Redesigning a minibinder for an OsmC family protein

The target is an OsmC family protein from Lactobacillus acetotolerans.

Target sequence: MSKYTVNSYLVDDGIQVKTEAGKHTIICDEGLSDGGKDSGPDPVEYLAAAVDSCISISVGEINKTRHLNIKKFHIENHVMFKKTGPSTAIVSEMNLKVSFDSSMSKEEKEKFMKQTALVSTVYQTVSRAVKINLTVE

Starting binder: GESARRAAEIRQQLRELGPLFASGENPSRVMRQILALHQEHDDLTDVKDPEIDALFAAFMRWLENGVDEPGAREVLAAFRRLQ

Predicted complex (target, then binder):
């Protein structure tokens, strides 16, 4: 099994985090009202982006393999929270609205997306803790 | 016809994927390849192959059940029947 090594570095005297994943770099922060400098997405936004990206890459690879001519593939992800205490909450749901151009009917698009999300490693991991609802528009 | 020829090609491609699935290397890529073949085989509405149908059914159950160990063993067994 392959392994990933990802290194994250907290800035001194702040809350920004620089992460190195291979040769790539990302910055995670918080908004100004949450004590950050708004210099990058917050951790929840990165979680949502990881789910969206993994599904999108699976679509892209199948699209190429099957020559489906899918165009304008887009996921809008609405992240929902559930309270776990007076001042605590966790991500409870992600509601994904998917749209794309293709020759498929809406019913065919729905079946395609249901199956394709299931071969996404990140989707399989996150869906064990977060209810992920996918609809095609 | 063309559907029978394509179904035979899909069967051979699945035979080639069995060892890759068993090895556990590049699992996301292998899963996407199996799914693409499943979707293509479903488009061949005039072809029936009970062994291929059983493999795809086991594969989809495995995915729907969170890619667990017992499901993986069922998929492996179905791949062996295609040999």

Every structure and every effect on binding described here is computed, and none has been measured.

Trial 1 makes the mutation Q39Y in the template, the best design so far, which for now is the starting binder. Q39, on the binder's second helix, hydrogen bonds to the target's R66 and Q115 and rests against F112. Is the Q39Y variant predicted to be a weaker or stronger partner for the target?

Result: Much weaker, it appears. No reliable bound structure emerges, so there are no new contacts to inspect. Glutamine's amide can both donate and accept hydrogen bonds, and a rigid tyrosine probably cannot reach the same partners.

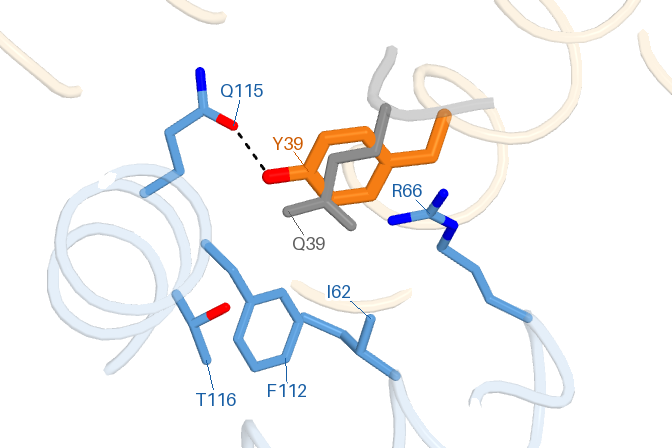
Q39Y near the target's R66, F112 and Q115, with the old side chain in gray, the new one in orange and target residues in blue. In every panel, a dashed line is a polar contact in that particular model; the text follows the consensus of the predictions, so the two can differ.

Trial 2 is R32E+E64K. The binder's R32, on helix 2, lies against the target's S58, E61 and V119, while E64 on helix 3 only grazes L118. Can R32E+E64K be regarded as beneficial for modelled engagement of the target?

Result: No, it is inconsequential. E32 keeps the same neighbors and hydrogen bonds to S58, but puts a negative charge near E61. K64 stays peripheral, and the binder's R29 and E40 settle against E61 and R66, respectively. The gains and the repulsion may cancel out.

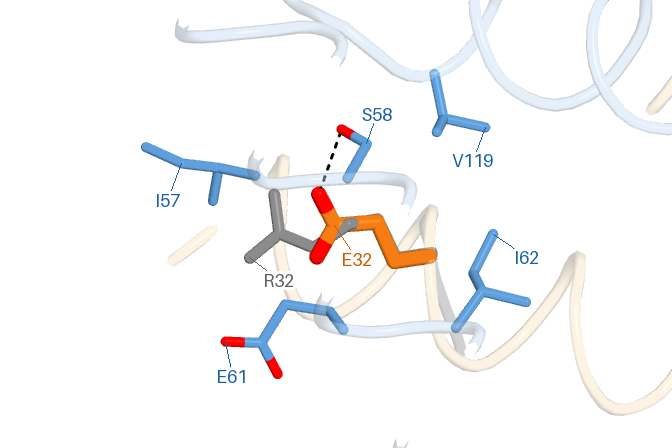
R32E beside the target's S58, E61 and V119.

Trial 3, Q39E, replaces the amide that links the target's R66 and Q115 with an acid of similar shape. Does Q39E make this a better binder in the prediction?

Result: No, a worse one. E39 forms a salt bridge with R66 but loses Q115 and F112. Elsewhere, R32 gains a hydrogen bond to the target's S58, while L35 leaves I62 and D42 loses its salt bridge to K111. Pairing charges with R66 seems a poor exchange for holding two target helices at once.

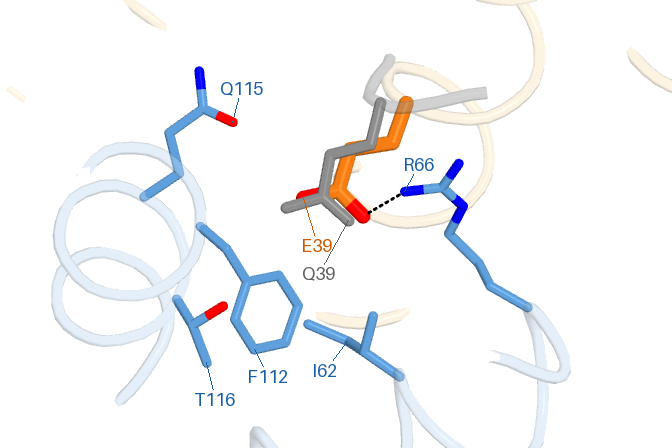
Q39E among the target's R66, F112 and Q115.

Trial 4 is L35K+V67F. The binder's L35, on helix 2, nestles among the target's I62, Q115 and V119, and V67, in the loop after helix 3, touches Q124. Is the L35K+V67F variant a predicted improvement over the template?

Result: No, it's a large step backward, with no trustworthy bound arrangement. Burying lysine's charge between I62 and V119 is the likely problem, although this trial cannot separate the two mutations.

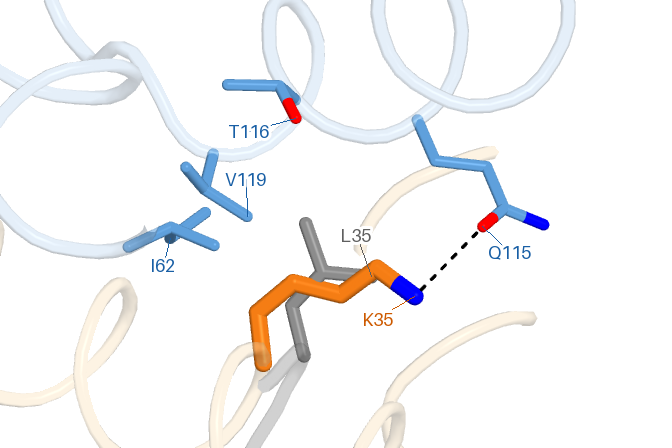
L35K facing the target's I62, Q115 and V119.

Trial 5 is E40Y. On the binder's helix 2, E40 only brushes the target's R66. Is the E40Y variant expected to be a weaker or stronger partner?

Result: Weaker, it appears. Y40 also hardly reaches R66, and the contacts do not explain the drop. Losing a negative charge near that arginine may play a part.

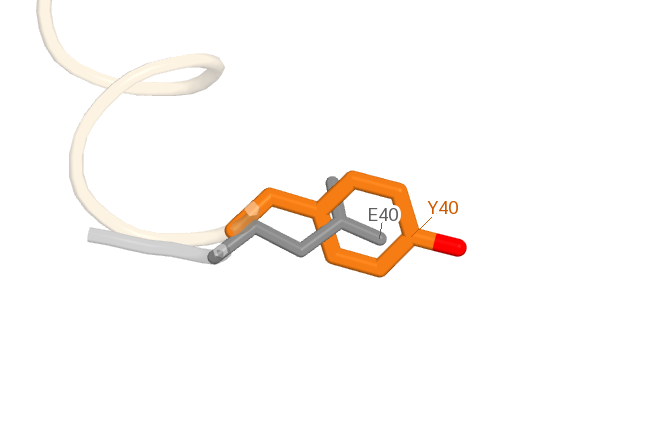
E40Y, with no target residue close enough to be drawn.

Trial 6 is R29H+V67F. The binder's R29, on helix 2, has no lasting contact with the target, and V67 leans on the target's Q124. Can R29H+V67F be regarded as beneficial for predicted binding?

Result: Yes, it is beneficial, and this variant becomes the template. H29 hydrogen bonds to the target's E61, and F67 stays against Q124. The binder's Q33 gains hydrogen bonds to E61 and T65, and R32 gains one to S58, though M31 and R32 ease away from V119. The new polar network plausibly drives the gain, but neither mutation can take the credit alone.

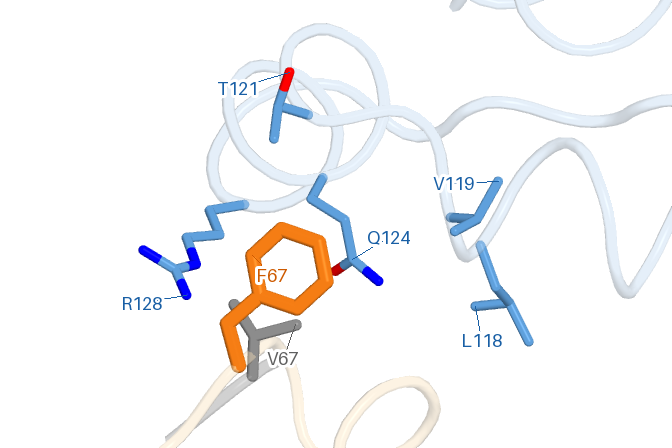
V67F near the target's L118, Q124 and R128.

Trial 7 is L35N+F67Y. The binder's L35 fills the space between the target's I62, Q115 and V119, and F67 rests on Q124. Does L35N+F67Y make this a better binder as modelled?

Result: No, a worse one. N35 still touches I62 and V119 and hydrogen bonds to the backbone of Q115, while Y67 adds a bond to the backbone of L118. The binder's M31 and R32 return to V119, and Q39 switches its bond from Q115 to T116. Extra hydrogen bonds may not repay the cost of burying a polar group at 35, which would fit the lysine trial, though Y67 could also contribute.

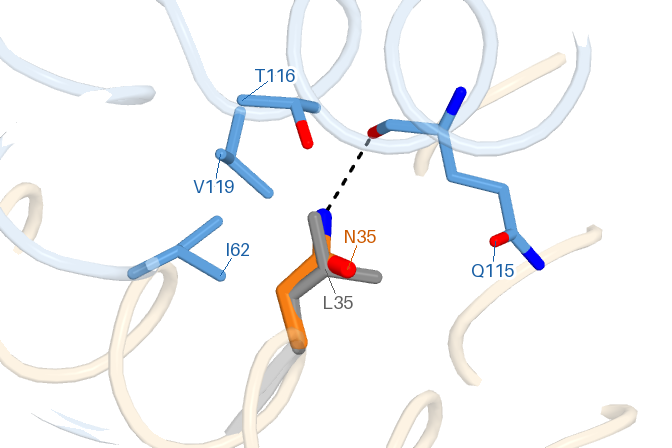
L35N among the target's I62, Q115 and V119.

Trial 8 is M31R. In the template, M31 on helix 2 only skims the target's V119 and T121. Is the M31R variant a computed improvement over the template?

Result: Yes, an improvement, and R31 is carried forward. It lies against V119 and hydrogen bonds to both T121 and the backbone of V119. Arginine likely suits this spot because its long stem can cover a nonpolar side chain while its tip donates hydrogen bonds at the end of a target helix.

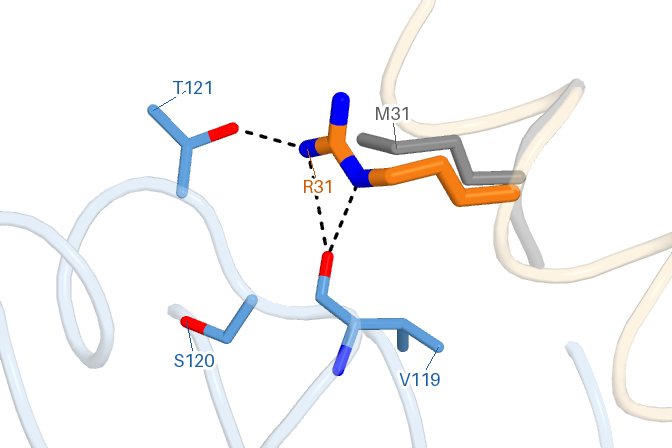
M31R beside the target's V119, S120 and T121.

Trial 9 is P27A, near the start of the binder's helix 2, where the proline makes no consistent target contact. Is the P27A variant predicted to be a weaker or stronger partner?

Result: Apparently neither. A27 does not engage the target either, and the binder's R32 loses a contact with I57 at no evident cost. The template stays.

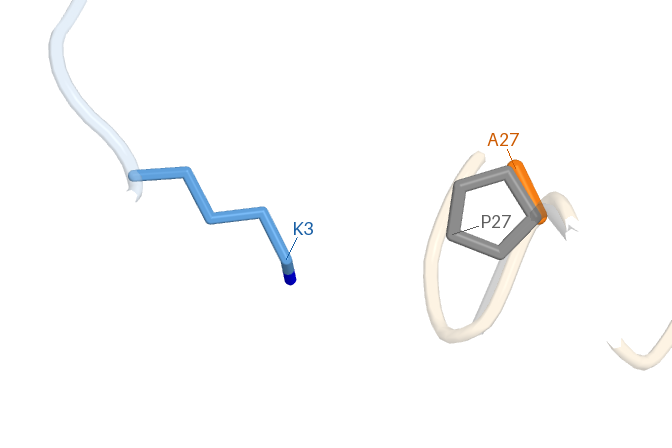
P27A with the target's K3.

Trial 10 is H29Q+F67V. The binder's H29 touches and hydrogen bonds to the target's E61, and F67 sits against Q124. Can H29Q+F67V be regarded as beneficial for modelled engagement?

Result: No, it is strongly detrimental. V67 still reaches Q124, but Q29 finds no stable partner. The binder's Q33 loses its bonds to E61 and T65, and R31 loses its bond to the V119 backbone. This suggests that histidine supports the surrounding network, although the smaller residue at 67 may share the blame.

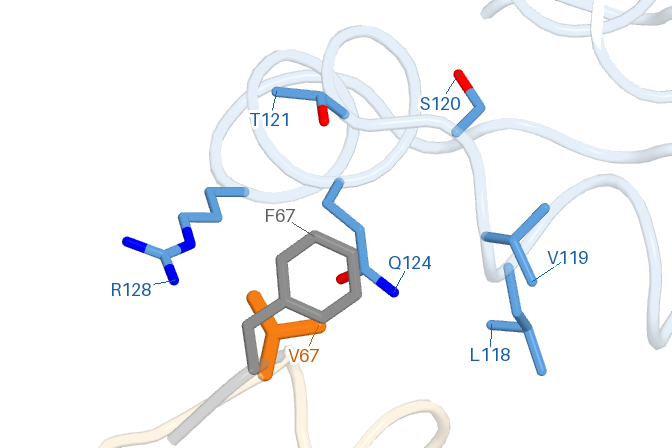
F67V near the target's L118, Q124 and R128.

Trial 11 is P27Q+Q39W. The binder's P27 lies outside the interface, whereas Q39 bonds to the target's R66 and Q115 and touches F112. Does P27Q+Q39W make this a better binder in the prediction?

Result: No, a worse one. Q27 remains unengaged. W39 spreads over R66, K111, F112 and Q115 and keeps a bond to Q115, but the hydrogen bond to R66 goes, as does the salt bridge from the binder's D42 to K111. A large ring can evidently fit, so the likelier lesson is that none of the replacements at 39 reproduces glutamine's double link.

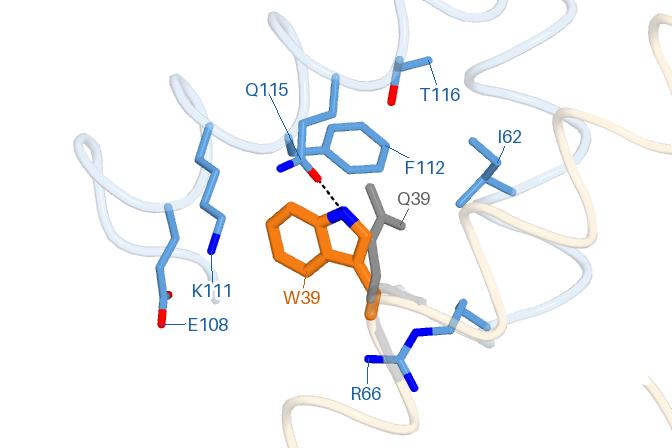
Q39W among the target's R66, K111, F112 and Q115.

Trial 12 is R80A, on the binder's helix 4, where the arginine has no regular contact with the target. Is the R80A variant a predicted improvement over the template?

Result: No, it's on par. Alanine makes no contact either, so the side chain here probably matters little to the interface.

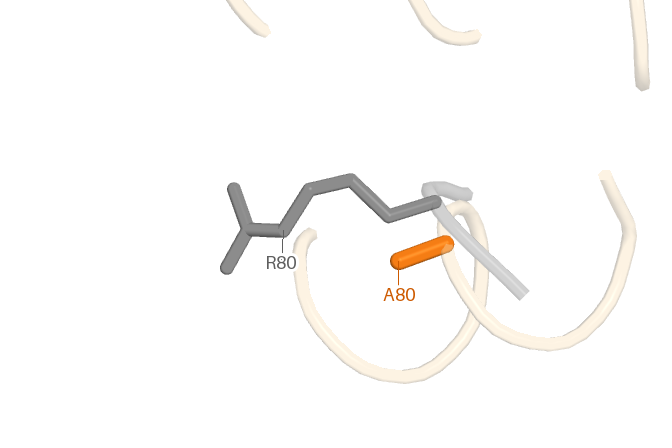
R80A, with no target residue within drawing distance.

Trial 13 is H29R+R32H. The binder's H29 bonds to the target's E61. R32 forms a salt bridge with that same glutamate, hydrogen bonds to S58 and touches I57. Is the H29R+R32H variant expected to be a weaker or stronger partner?

Result: Much weaker, it appears. H32 keeps the S58 bond and touches E61 and V119, but the salt bridge is gone and R29 makes no steady contact. The binder's S28 loses its bond to T121, and Q33 again loses E61 and T65. Both variants that remove H29 lose these Q33 bonds, which points to the histidine without isolating it.

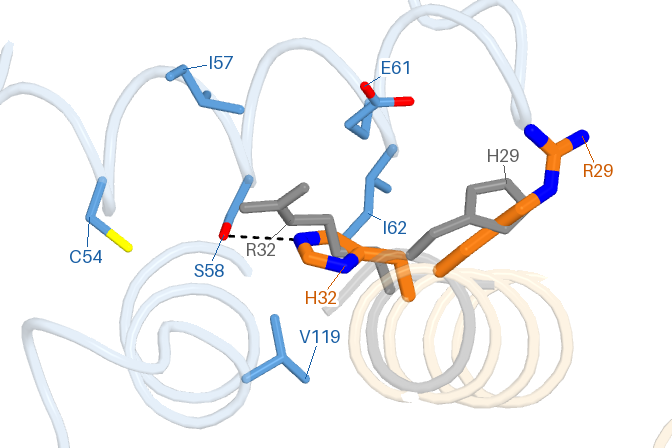
H29R+R32H near the target's I57, S58, E61 and V119.

Trial 14 is S28D+I52V. The binder's S28, on helix 2, hydrogen bonds to the target's T121, and I52 on helix 3 has no persistent target contact. Can S28D+I52V be regarded as beneficial for computed binding?

Result: Yes, it is beneficial, and both mutations join the template. D28 keeps the bond to T121, and V52 stays out of the interface, so the contacts show no clear cause. A charged aspartate may accept the hydrogen bond more strongly than serine, but an indirect effect of V52 is also possible.

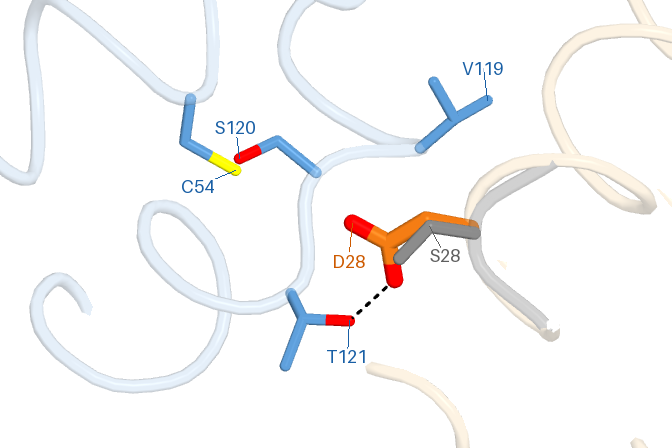
S28D near the target's V119, S120 and T121.

Trial 15 is G1S+D42E. G1, at the binder's N-terminus, does not engage the target, while D42 on helix 2 forms a salt bridge with the target's K111. Does G1S+D42E make this a better binder as modelled?

Result: No, it's no different. S1 stays free and E42 keeps the salt bridge. The flexible lysine can presumably meet an acid of either length.

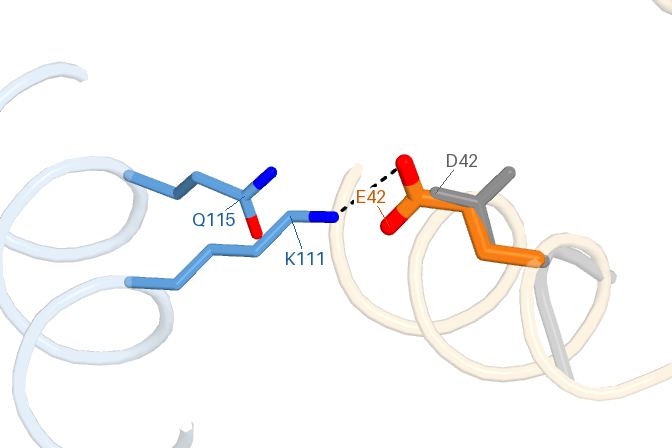
D42E beside the target's K111 and Q115.

Trial 16 is T45P, in the loop after the binder's helix 2, where threonine has no steady target partner. Is the T45P variant a predicted improvement over the template?

Result: No, it's on par. P45 also stays out of the interface, and the loop seems to tolerate its rigidity.

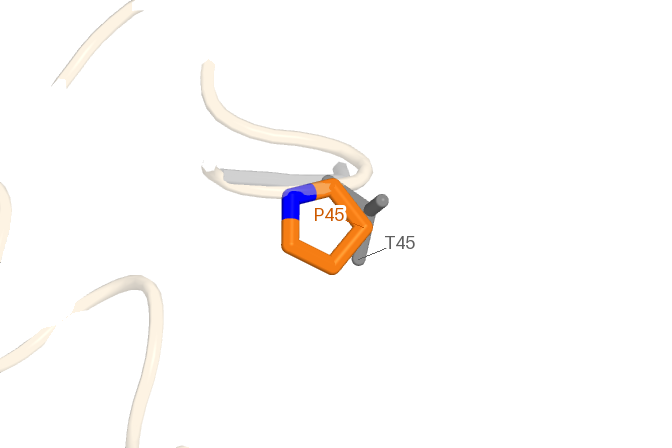
T45P, with no target residue near enough to show.

Trial 17 is L63R+F67S. The binder's L63, on helix 3, covers the target's L118 and V119, and its backbone hydrogen bonds to Q124, which F67 also touches. Is the L63R+F67S variant predicted to be a weaker or stronger partner?

Result: Much weaker, it appears. R63 bonds to the backbone of L118 but gives up leucine's contacts, and S67 scarcely reaches Q124. The binder's F59 now touches V119, while R31 loses its bond to the V119 backbone and M60 leaves Q115. Stripping two hydrophobic side chains from this patch is the likely cause, though their shares are unknown.

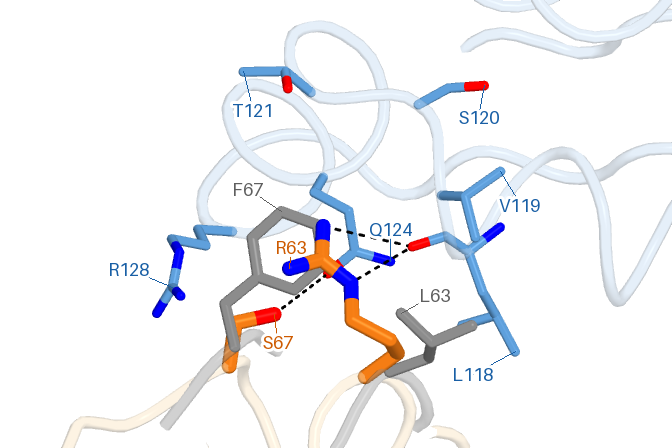
L63R+F67S near the target's L118, V119 and Q124.

The best design overall is the one from trial 14, carrying S28D+R29H+M31R+I52V+V67F. It has a confidently modelled interface and is predicted to bind far better than the starting binder.

Final binder: GESARRAAEIRQQLRELGPLFASGENPDHVRRQILALHQEHDDLTDVKDPEVDALFAAFMRWLENGFDEPGAREVLAAFRRLQ

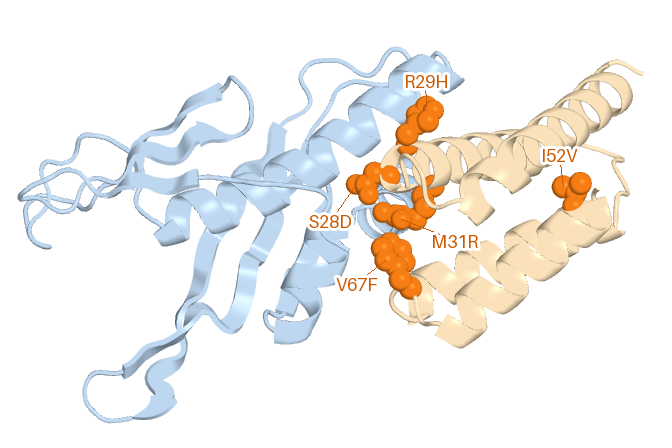
The whole final complex, with the target in pale blue, the binder in pale orange and the side chains that differ from the start as orange spheres.

So what does this target want? The predictions favor a hydrophobic center, with the binder's L35 against the target's I62 and V119, L63 over L118 and V119, and F67 beside them on Q124. Around that center they favor well-placed polar groups. The binder's H29, R32 and Q33 gather around the target's E61, R31 bonds to V119 and T121, and D28 also bonds to T121. Further along helix 2, Q39 links the target's R66 and Q115, D43 pairs with R66, and either acid at 42 pairs with K111.

The predictions argue against polar or charged residues at binder positions 35 and 63, small side chains at 67 and the loss of H29, though all of that evidence comes from paired mutations. They also disfavor acidic or aromatic replacements for Q39, and tyrosine at 40. The mutations tried at 1, 45 and 80, and alanine at 27, make little computed difference. Throughout, a new hydrogen bond or salt bridge is no promise of better predicted binding if it displaces contacts that already fit.